# Mutating a minibinder against a calmodulin-like protein

The target is calmodulin-like isoform X1 from Lineus longissimus.

Target sequence: MDILRNGADQYTDEQIKEFKEAFDLFDADGNGNIDVDELGAIMKSLGKALSRKDLENMIDEVDEDKNGTIEFDEFLNLMAKNQQPEMSMKEAFDMFDKDGDGSISGVELQNAMQIMGMPMTKEEVELMVKEADMDGDGEINYEEFVTMMNSLSPDCE

Starting binder: PPPPSRRERRERRKAELGRAQMVTQARIDANMRRINRLRARAARGEKGGVGAKIFATATRVLMNQMKLERLKEMAAAV

The two are predicted to dock like this:
């Protein structure tokens, strides 16, 4: 008997934990609610850059009390709406950052590209790092990584 | 009309997950082709953020590869 209608049914406990961690990063007050701007930041950290209009429409679809904010359960329902897993940008960053020091080195990037089936030269990797590295320290922190991903549309060449 | 059977619901879910896998694989393939075009541009000495574009597109491939694996796991559990 299936009496559950919420999004938690669509995800494993580990996936729910990952979503909860992302949600909590932007719920600074710990009150269990996020607004449209915070939802946008969460979605960007999960690899989805959405317009403000799209974000507002998403909130309208799941916001049962119509207060313009989203609780975690409503967020889970939103993520489960298409019945597909959502991949986070943090998960992608962690795949690159093997030693977990909070930065992606050129060596880590080169190794990751090789594992993905796309071995790259040192020159190619150096260019990738140089263009993502805002402070010029030779590594990419999570903020730089997210900034790069959000500024580059998939439709751009 | 009677509600769909358990077998019918399971078959519909498998079909939905199968379509999601096909779409995800197509995105991977398209982005891999885009990476190769960007690498050719970088090899010609083009600047203009080609390296950052390669990095961002490769990240999207990685994310879609992870999504594809999760979709396969979900489909196996149905």
């Amino acid at each position: 008997m299936d009496i559950l209608r919420n999004g938690a049914d669509q995800y494993t406990d580990e996936q729910i934990k990952e979503f909860k961690e992302a949600f909590d990063l932007f719920d600074a007050d710990g009150n269990g609610n996020i607004d449209v701007d915070e939802l946008g930041a969460i979605m960007k950290s999960l690899g989805k850059a959405l317009s403000r209009k799209d974000l507002e429409n998403m909130i309208d679809e799941v916001d049962e009390d119509k207060n313009g904010t989203i609780e975690f359960d409503e967020f889970l329902n939103l993520m489960a709406k298409n019945q597909q897993p959502e991949m986070s940008m943090k998960e992608a960053f962690d795949m690159f950052d093997k030693d977990g020091d909070g930065s992606i080195s050129g060596v880590e990037l080169q190794n990751a590209m090789q594992i993905m089936g796309m071995p790259m030269t040192k020159e190619e990797v150096e260019l990738m790092v140089k263009e993502a590295d805002m402070d010029g320290d030779g590594e990419i922190n999570y903020e730089e990584f997210v900034t790069m991903m959000n500024s580059l549309s998939p439709d751009c060449e | 009309p009677p509600p769909p059977s358990r077998r019918e619901r399971r078959e519909r879910r498998k079909a939905e997950l199968g379509r999601a896998q096909m779409v995800t694989q197509a995105r991977i393939d398209a982005n891999m082709r885009r990476i190769n075009r960007l690498r050719a541009r970088a090899a010609r000495g083009e600047k203009g953020g080609v390296g950052a574009k390669i990095f961002a597109t490769a990240t999207r491939v990685l994310m879609n590869q992870m999504k594809l694996e999760r979709l396969k796991e979900m489909a196996a559990a149905v």

All structures here are computer models, and the binding effects are predicted from them rather than measured.

## A52L, F55L and K67R

Problem: What do these mutations in the binder's second helix do?

Solution: They give a predicted loss, so the starting design remains the current lead. Binder Phe55 fills a hydrophobic pocket in the target. Leu55 still touches Leu109, Met128 and Met148 there, but loses Phe96, Ala132, Ile140 and Phe145. An underfilled pocket probably outweighs the binder's new contacts at Leu52 and Arg67.

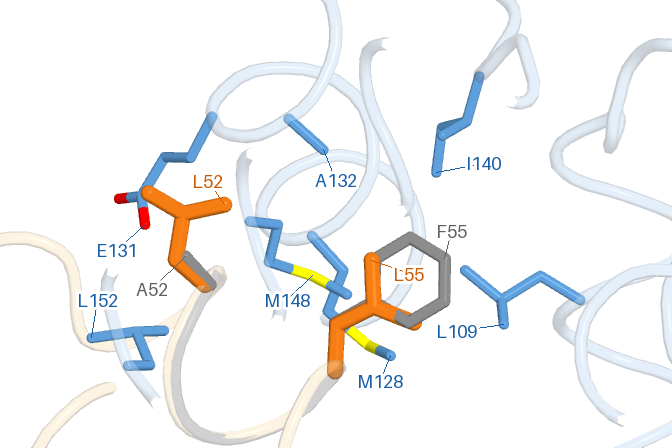
F55L and A52L, with old side chains gray, new ones orange and target residues, including Leu109, Met128 and Met148, blue. Only one of the repeated predictions is pictured each time, with dashes for its possible hydrogen bonds; the discussion ignores those that don't recur across predictions.

## Q21M, M63L and K67R

Problem: How does a mutant changed in both helices fare?

Solution: The modelled interaction holds steady, and the current lead stays. Binder Met21 finds target Met43 and Leu46, Leu63 keeps methionine's partners, and Arg67 moves from target Met87 to Pro85. Packing lost elsewhere may offset the additions.

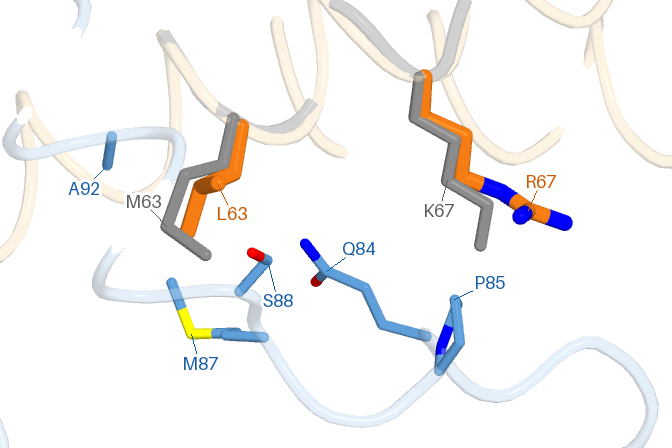
M63L and K67R near target Pro85, Met87 and Ala92.

## S5T, K67R and A75L

Problem: What if K67R comes with mutations near the binder's ends?

Solution: The prediction is about the same, and none is kept. Binder Thr5, like serine, has no lasting partner. Leu75 reaches target Lys48, while Arg67 exchanges target Met87 for Glu86.

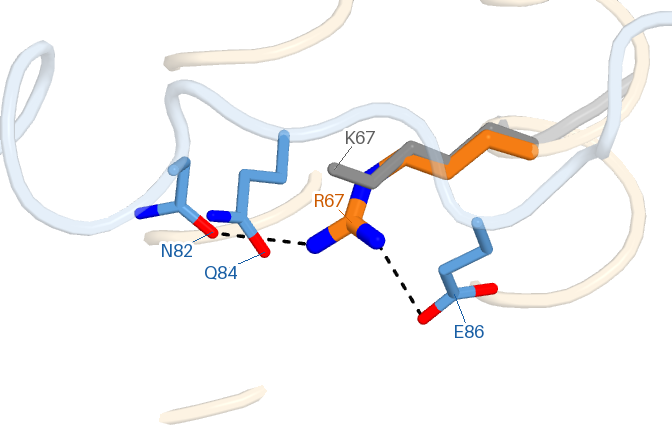
K67R beside target Asn82, Gln84 and Glu86.

## I54F, M66K and L71M

Problem: How does the second helix take a ring, a charge and a methionine?

Solution: The modelled interaction gets weaker, and the mutant is dropped. The binder shifts, and its Phe54 adds target Glu124. However, Lys66 loses target Met87 and Glu91, and Met71 lets go of Pro85. A charge may be a poor substitute for methionine's greasy packing.

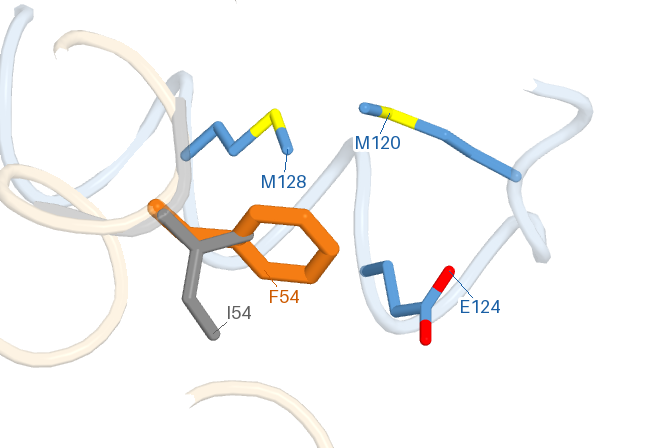
I54F among target Met120, Glu124 and Met128.

## A42R, G51Y and R70Y

Problem: What comes of an arginine in the first helix and tyrosines in the second?

Solution: A predicted loss leaves the current lead in place. Binder Arg42 gains a salt bridge to target Glu124, and Tyr51 adds packing nearby. But Tyr70 gives up arginine's salt bridge to target Glu91 and its packing on Pro85 and Met87. The binder also shifts, losing backbone hydrogen bonds, so the cost may be shared.

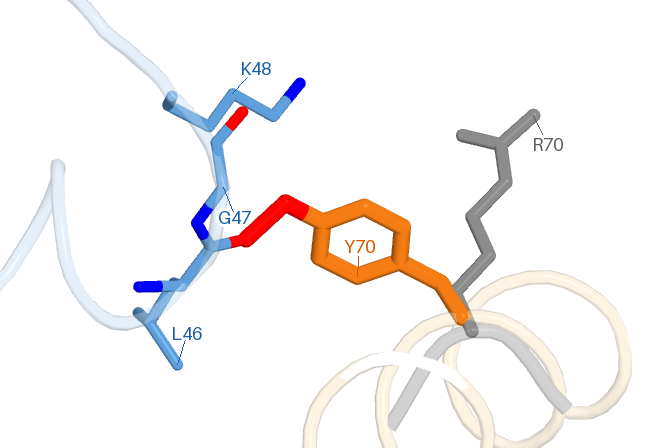
R70Y near target Leu46, Gly47 and Lys48.

## R39I, A52W and K53H

Problem: What happens with isoleucine in the first helix and rings early in the second?

Solution: The predicted loss is large, with no reliable placement for the binder, and the mutant is discarded. In the current lead, Arg39 pairs with target Glu124, Ala52 sits against Glu131, and Lys53 touches Leu152. Tryptophan might crowd alanine's spot, though any of these mutations could contribute.

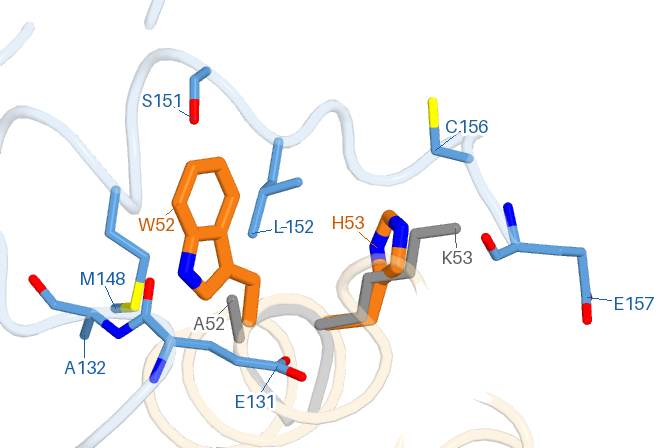
A52W and K53H laid onto the earlier pose, near target Glu131, Met148 and Leu152.

## R37I, F55H and T59V

Problem: How does histidine fare at binder position 55, alongside two branched side chains?

Solution: The modelled interaction gets much weaker, and the current lead stands. No trustworthy complex emerges. Binder Arg37 has no regular partner to lose, whereas Phe55 and Thr59 both touch target Phe96 and Phe145. Histidine is plausibly too small and polar for that pocket.

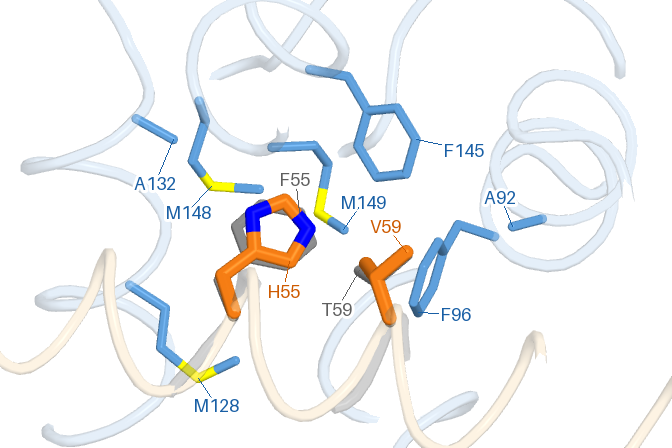
F55H and T59V laid onto the earlier pose, near target Phe96, Phe145 and Met149.

## E16M, R39M and G49I

Problem: What does adding hydrophobic residues to the binder's first helix and connecting loop do?

Solution: Predicted binding hardly changes, so nothing carries forward. Binder Met39 loses arginine's salt bridge to target Glu124 and its hydrogen bond to the Pro119 backbone, while Ile49 only grazes the target. As the binder shifts, Met16 picks up target Phe26 and Ala28, and new salt bridges form, perhaps compensating.

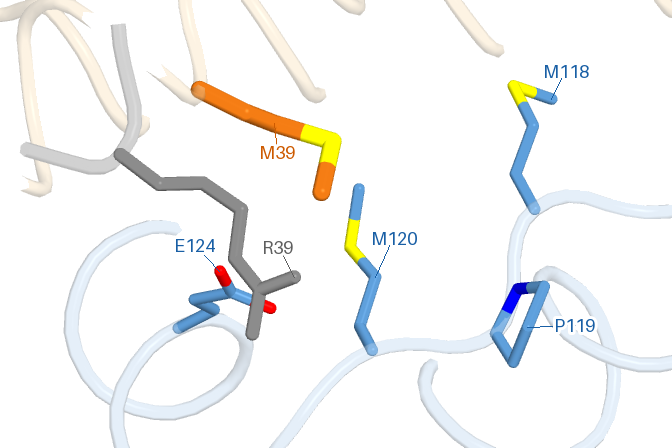
R39M beside target Pro119, Met120 and Glu124.

## E16A, R39L and L71S

Problem: What about leucine at binder position 39, with smaller residues at 16 and 71?

Solution: The prediction is level, and the current lead stays. In a shifted pose, binder Leu39 rests against target Glu124, Ala16 meets Leu25, and Ser71 loses Pro85. The salt bridge at 39 appears dispensable here.

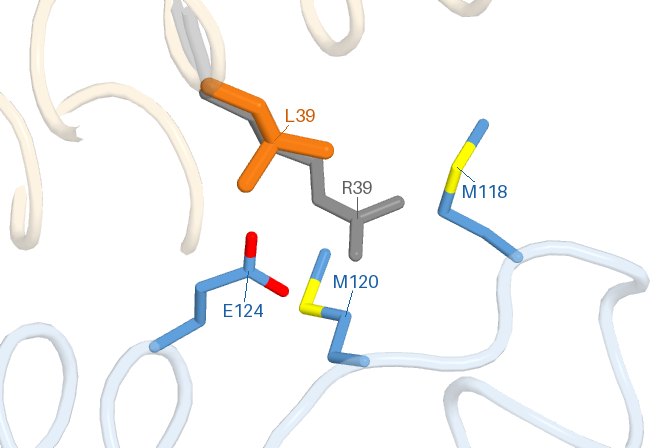
R39L near target Met118, Met120 and Glu124.

## D29N, I35V and K67F

Problem: What follows from two conservative mutations and a phenylalanine?

Solution: There is no clear predicted change, and the mutant is set aside. Binder Asn29 reaches target Leu25, Val35 keeps Met118, and Phe67 trades Met87 for Pro85. Position 67 seems to accept quite different chemistry.

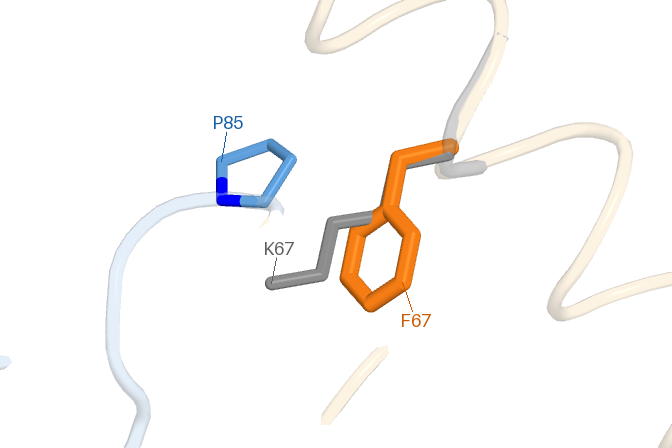
K67F beside target Pro85.

## K53H, F55Y and R60N

Problem: How does tyrosine at binder position 55 do with these neighbours in the second helix?

Solution: The result is a predicted loss, and none is kept. Binder His53 holds target Leu152, but Tyr55 loses Phe96 and Phe145; its hydroxyl may sit poorly in the nonpolar pocket. The shorter Asn60 also forfeits arginine's hydrogen bonds to the backbone of target Met149 and Leu152.

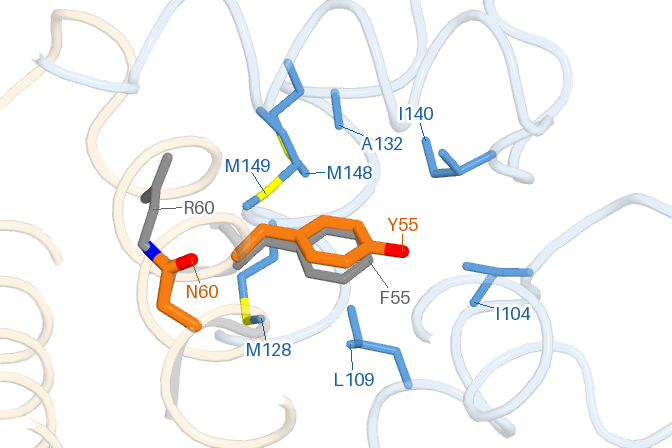
F55Y and R60N with target Leu109, Met128, Ile140 and Met149.

## R34Y, G51N and M66I

Problem: What do these mutations across both helices add up to?

Solution: They bring a large predicted loss with no dependable pose, so the current lead remains. In that design, Arg34 hydrogen-bonds to the target's Pro154 backbone, the Gly51 backbone bonds to Glu131, and Met66 lies against Met87, Glu91 and Met95. These contacts cannot tell us which mutation matters most.

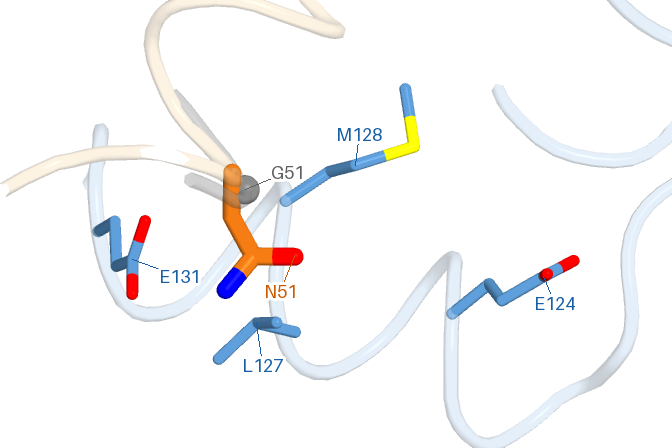
G51N laid onto the earlier pose, near target Leu127, Met128 and Glu131.

## A20M, R39E and R41S

Problem: What happens when these first-helix mutations include a charge reversal?

Solution: Predicted binding is similar, and the mutant is not adopted. The binder takes a different pose, with Glu39 forming a salt bridge to target Lys48, while Met20 and Ser41 contribute little contact. This says little about tolerance for glutamate beside target Glu124.

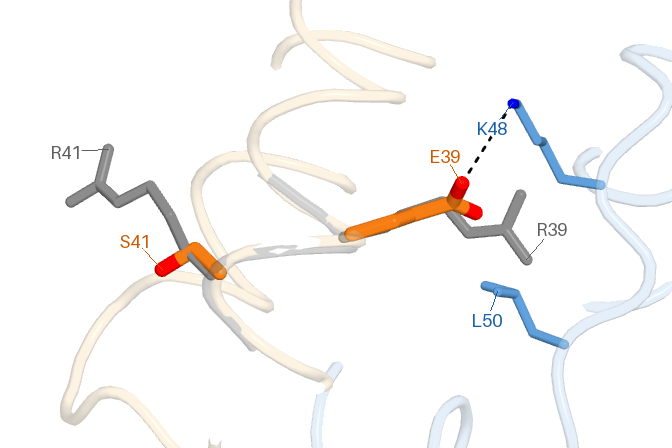
R39E and R41S with target Lys48 and Leu50.

## A52N, M63V and M74R

Problem: How do mutations spread along the second helix fare?

Solution: The modelled interaction weakens sharply, the binder's position becomes uncertain, and the current lead stays. Its Ala52 touches target Glu131, Met63 touches Met87 and Ala92, and Met74 touches Pro85. Valine has less reach than methionine, and both it and asparagine favor helices less than the residues they replace, which may contribute.

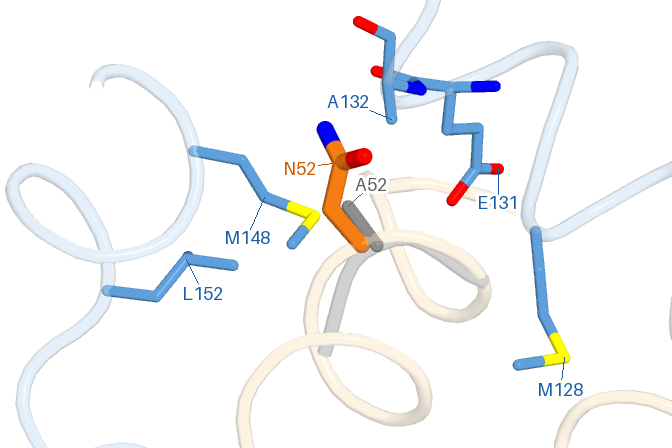
A52N laid onto the earlier pose, near target Glu131, Ala132 and Met148.

## V23A, A30T and F55W

Problem: What does tryptophan at binder position 55 do, with two small first-helix mutations?

Solution: This is a predicted gain, and the mutant becomes the current lead. The binder shifts, and Trp55 keeps most of phenylalanine's partners while reaching target Ile104. Binder positions 23 and 30 have no steady contacts before or after, so fuller occupation of the pocket is the likeliest explanation, although it is not tested alone.

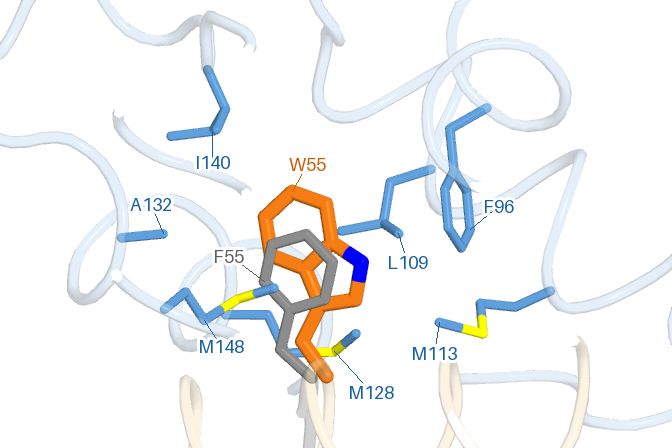
F55W among target Phe96, Leu109, Met128, Ile140 and Met148.

## D29I, M63Y and K67Y

Problem: Building on the Trp55 design, what do an isoleucine and two tyrosines do?

Solution: The modelled interaction gets stronger, and all three join the current lead. In a shifted pose, binder Ile29 lies against target Ala22, Leu25 and Phe26, a hydrophobic patch that aspartate leaves unused. Tyr63 packs against target Met87 and Met95 and hydrogen-bonds to Glu91 and the Glu86 backbone. These additions probably outweigh the salt bridge to Glu86 lost at Tyr67, which keeps Pro85.

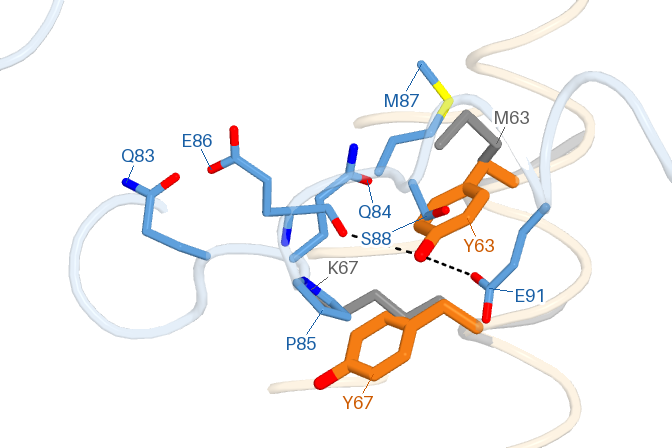
M63Y and K67Y beside target Pro85, Glu86, Met87 and Glu91.

## R19M, A26W and Y63I

Problem: How does the current lead respond to these hydrophobic replacements?

Solution: It suffers a large predicted loss, and none is kept. Binder Met19 loses arginine's hydrogen bonds to the backbone of target Asn57 and Met58, and Ile63 loses tyrosine's hydrogen bonds. Trp26 reaches further, to target Ile34 and Ile42, but its bulk may be why binder Met22 and Gln25 lose target Phe26.

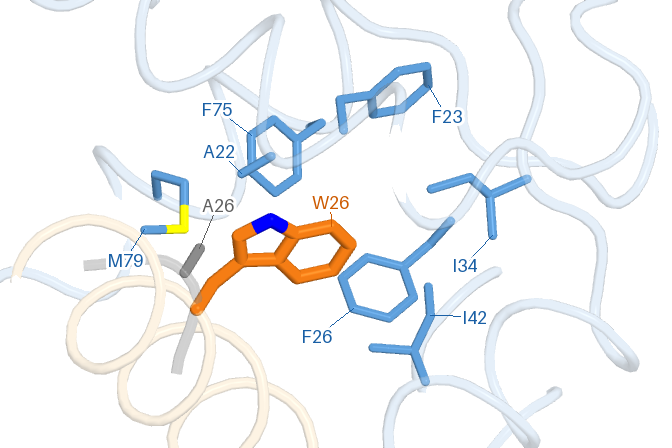
A26W among target Phe26, Ile34, Ile42, Phe75 and Met79.

## G51F, A58E and Y67F

Problem: What do two phenylalanines and a glutamate do in the second helix?

Solution: The prediction is essentially unchanged, as is the current lead. Binder Phe51 adds packing on target Leu127 and Met128 while keeping its backbone bond to Glu131. Glu58 swaps target Met116 for Met118, and Phe67 keeps Pro85. The first helix loses its hold on target Met118, possibly cancelling any benefit.

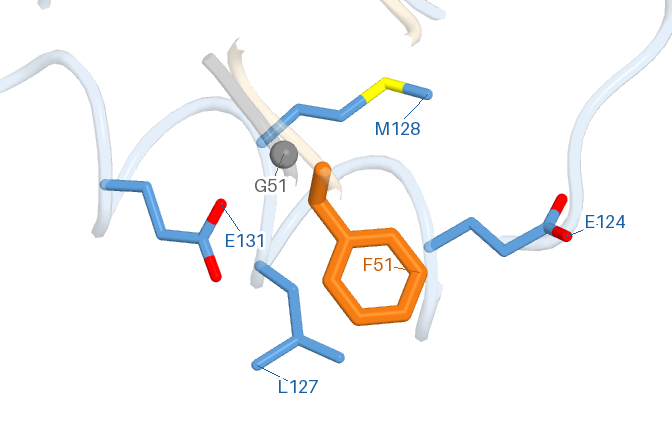
G51F beside target Leu127, Met128 and Glu131.

## R39I, G49S and R60L

Problem: What happens when two binder arginines turn hydrophobic and a loop glycine becomes serine?

Solution: The modelled interaction gets far weaker, with no credible pose, and the mutant is dropped. Gly49 and Arg60 only brush the target in the current lead, whereas Arg39 bonds to target Pro119 and Glu124. Mutants with methionine or leucine at 39 hold level, so lost bonds alone seem insufficient. Isoleucine's branching near the backbone, or lost loop flexibility, may matter.

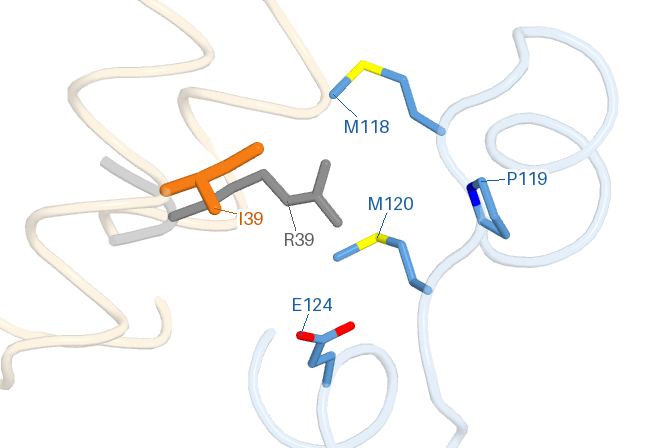
R39I laid onto the earlier pose, near target Met118, Pro119 and Glu124.

## What this target wants

The best design carries V23A, D29I, A30T, F55W, M63Y and K67Y. It shows a large predicted gain over the start, with a confidently modelled interface.

Final binder: PPPPSRRERRERRKAELGRAQMATQARIITNMRRINRLRARAARGEKGGVGAKIWATATRVLYNQMYLERLKEMAAAV

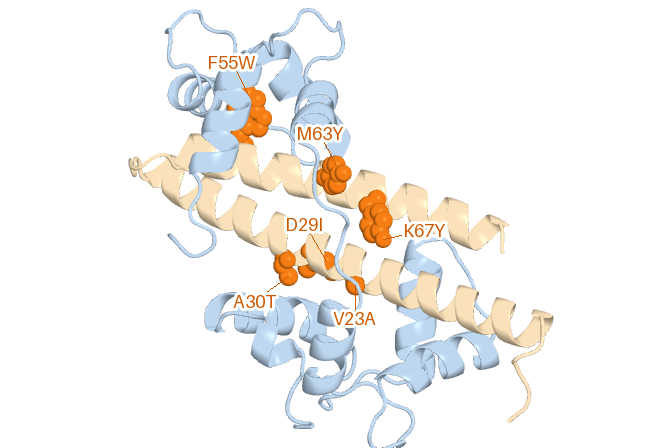
The final complex, with the target pale blue, the binder pale orange and the mutated side chains as orange spheres.

The predictions favor a large, mostly nonpolar ring at binder position 55, with tryptophan filling the target pocket around Ile104, Leu109 and Met148. Binder Ala58, Thr59, Leu62 and Met66 continue the packing along that helix. At 63 they favor tyrosine, which both packs and hydrogen-bonds, while 67 is more forgiving.

In the binder's first helix, they favor hydrophobic Met22, Ala26 and Ile29 around target Phe26. Arginines supply polar contacts: Arg19 to the target backbone, and Arg33, Arg34 and Arg37 to the acidic patch of Glu18 and Glu21.

They disfavor smaller or more polar residues at binder position 55, enlarging Ala52, isoleucine at 39, valine or isoleucine at 63, and lysine or isoleucine at 66. Every mutation comes bundled with others, so each preference remains an inference.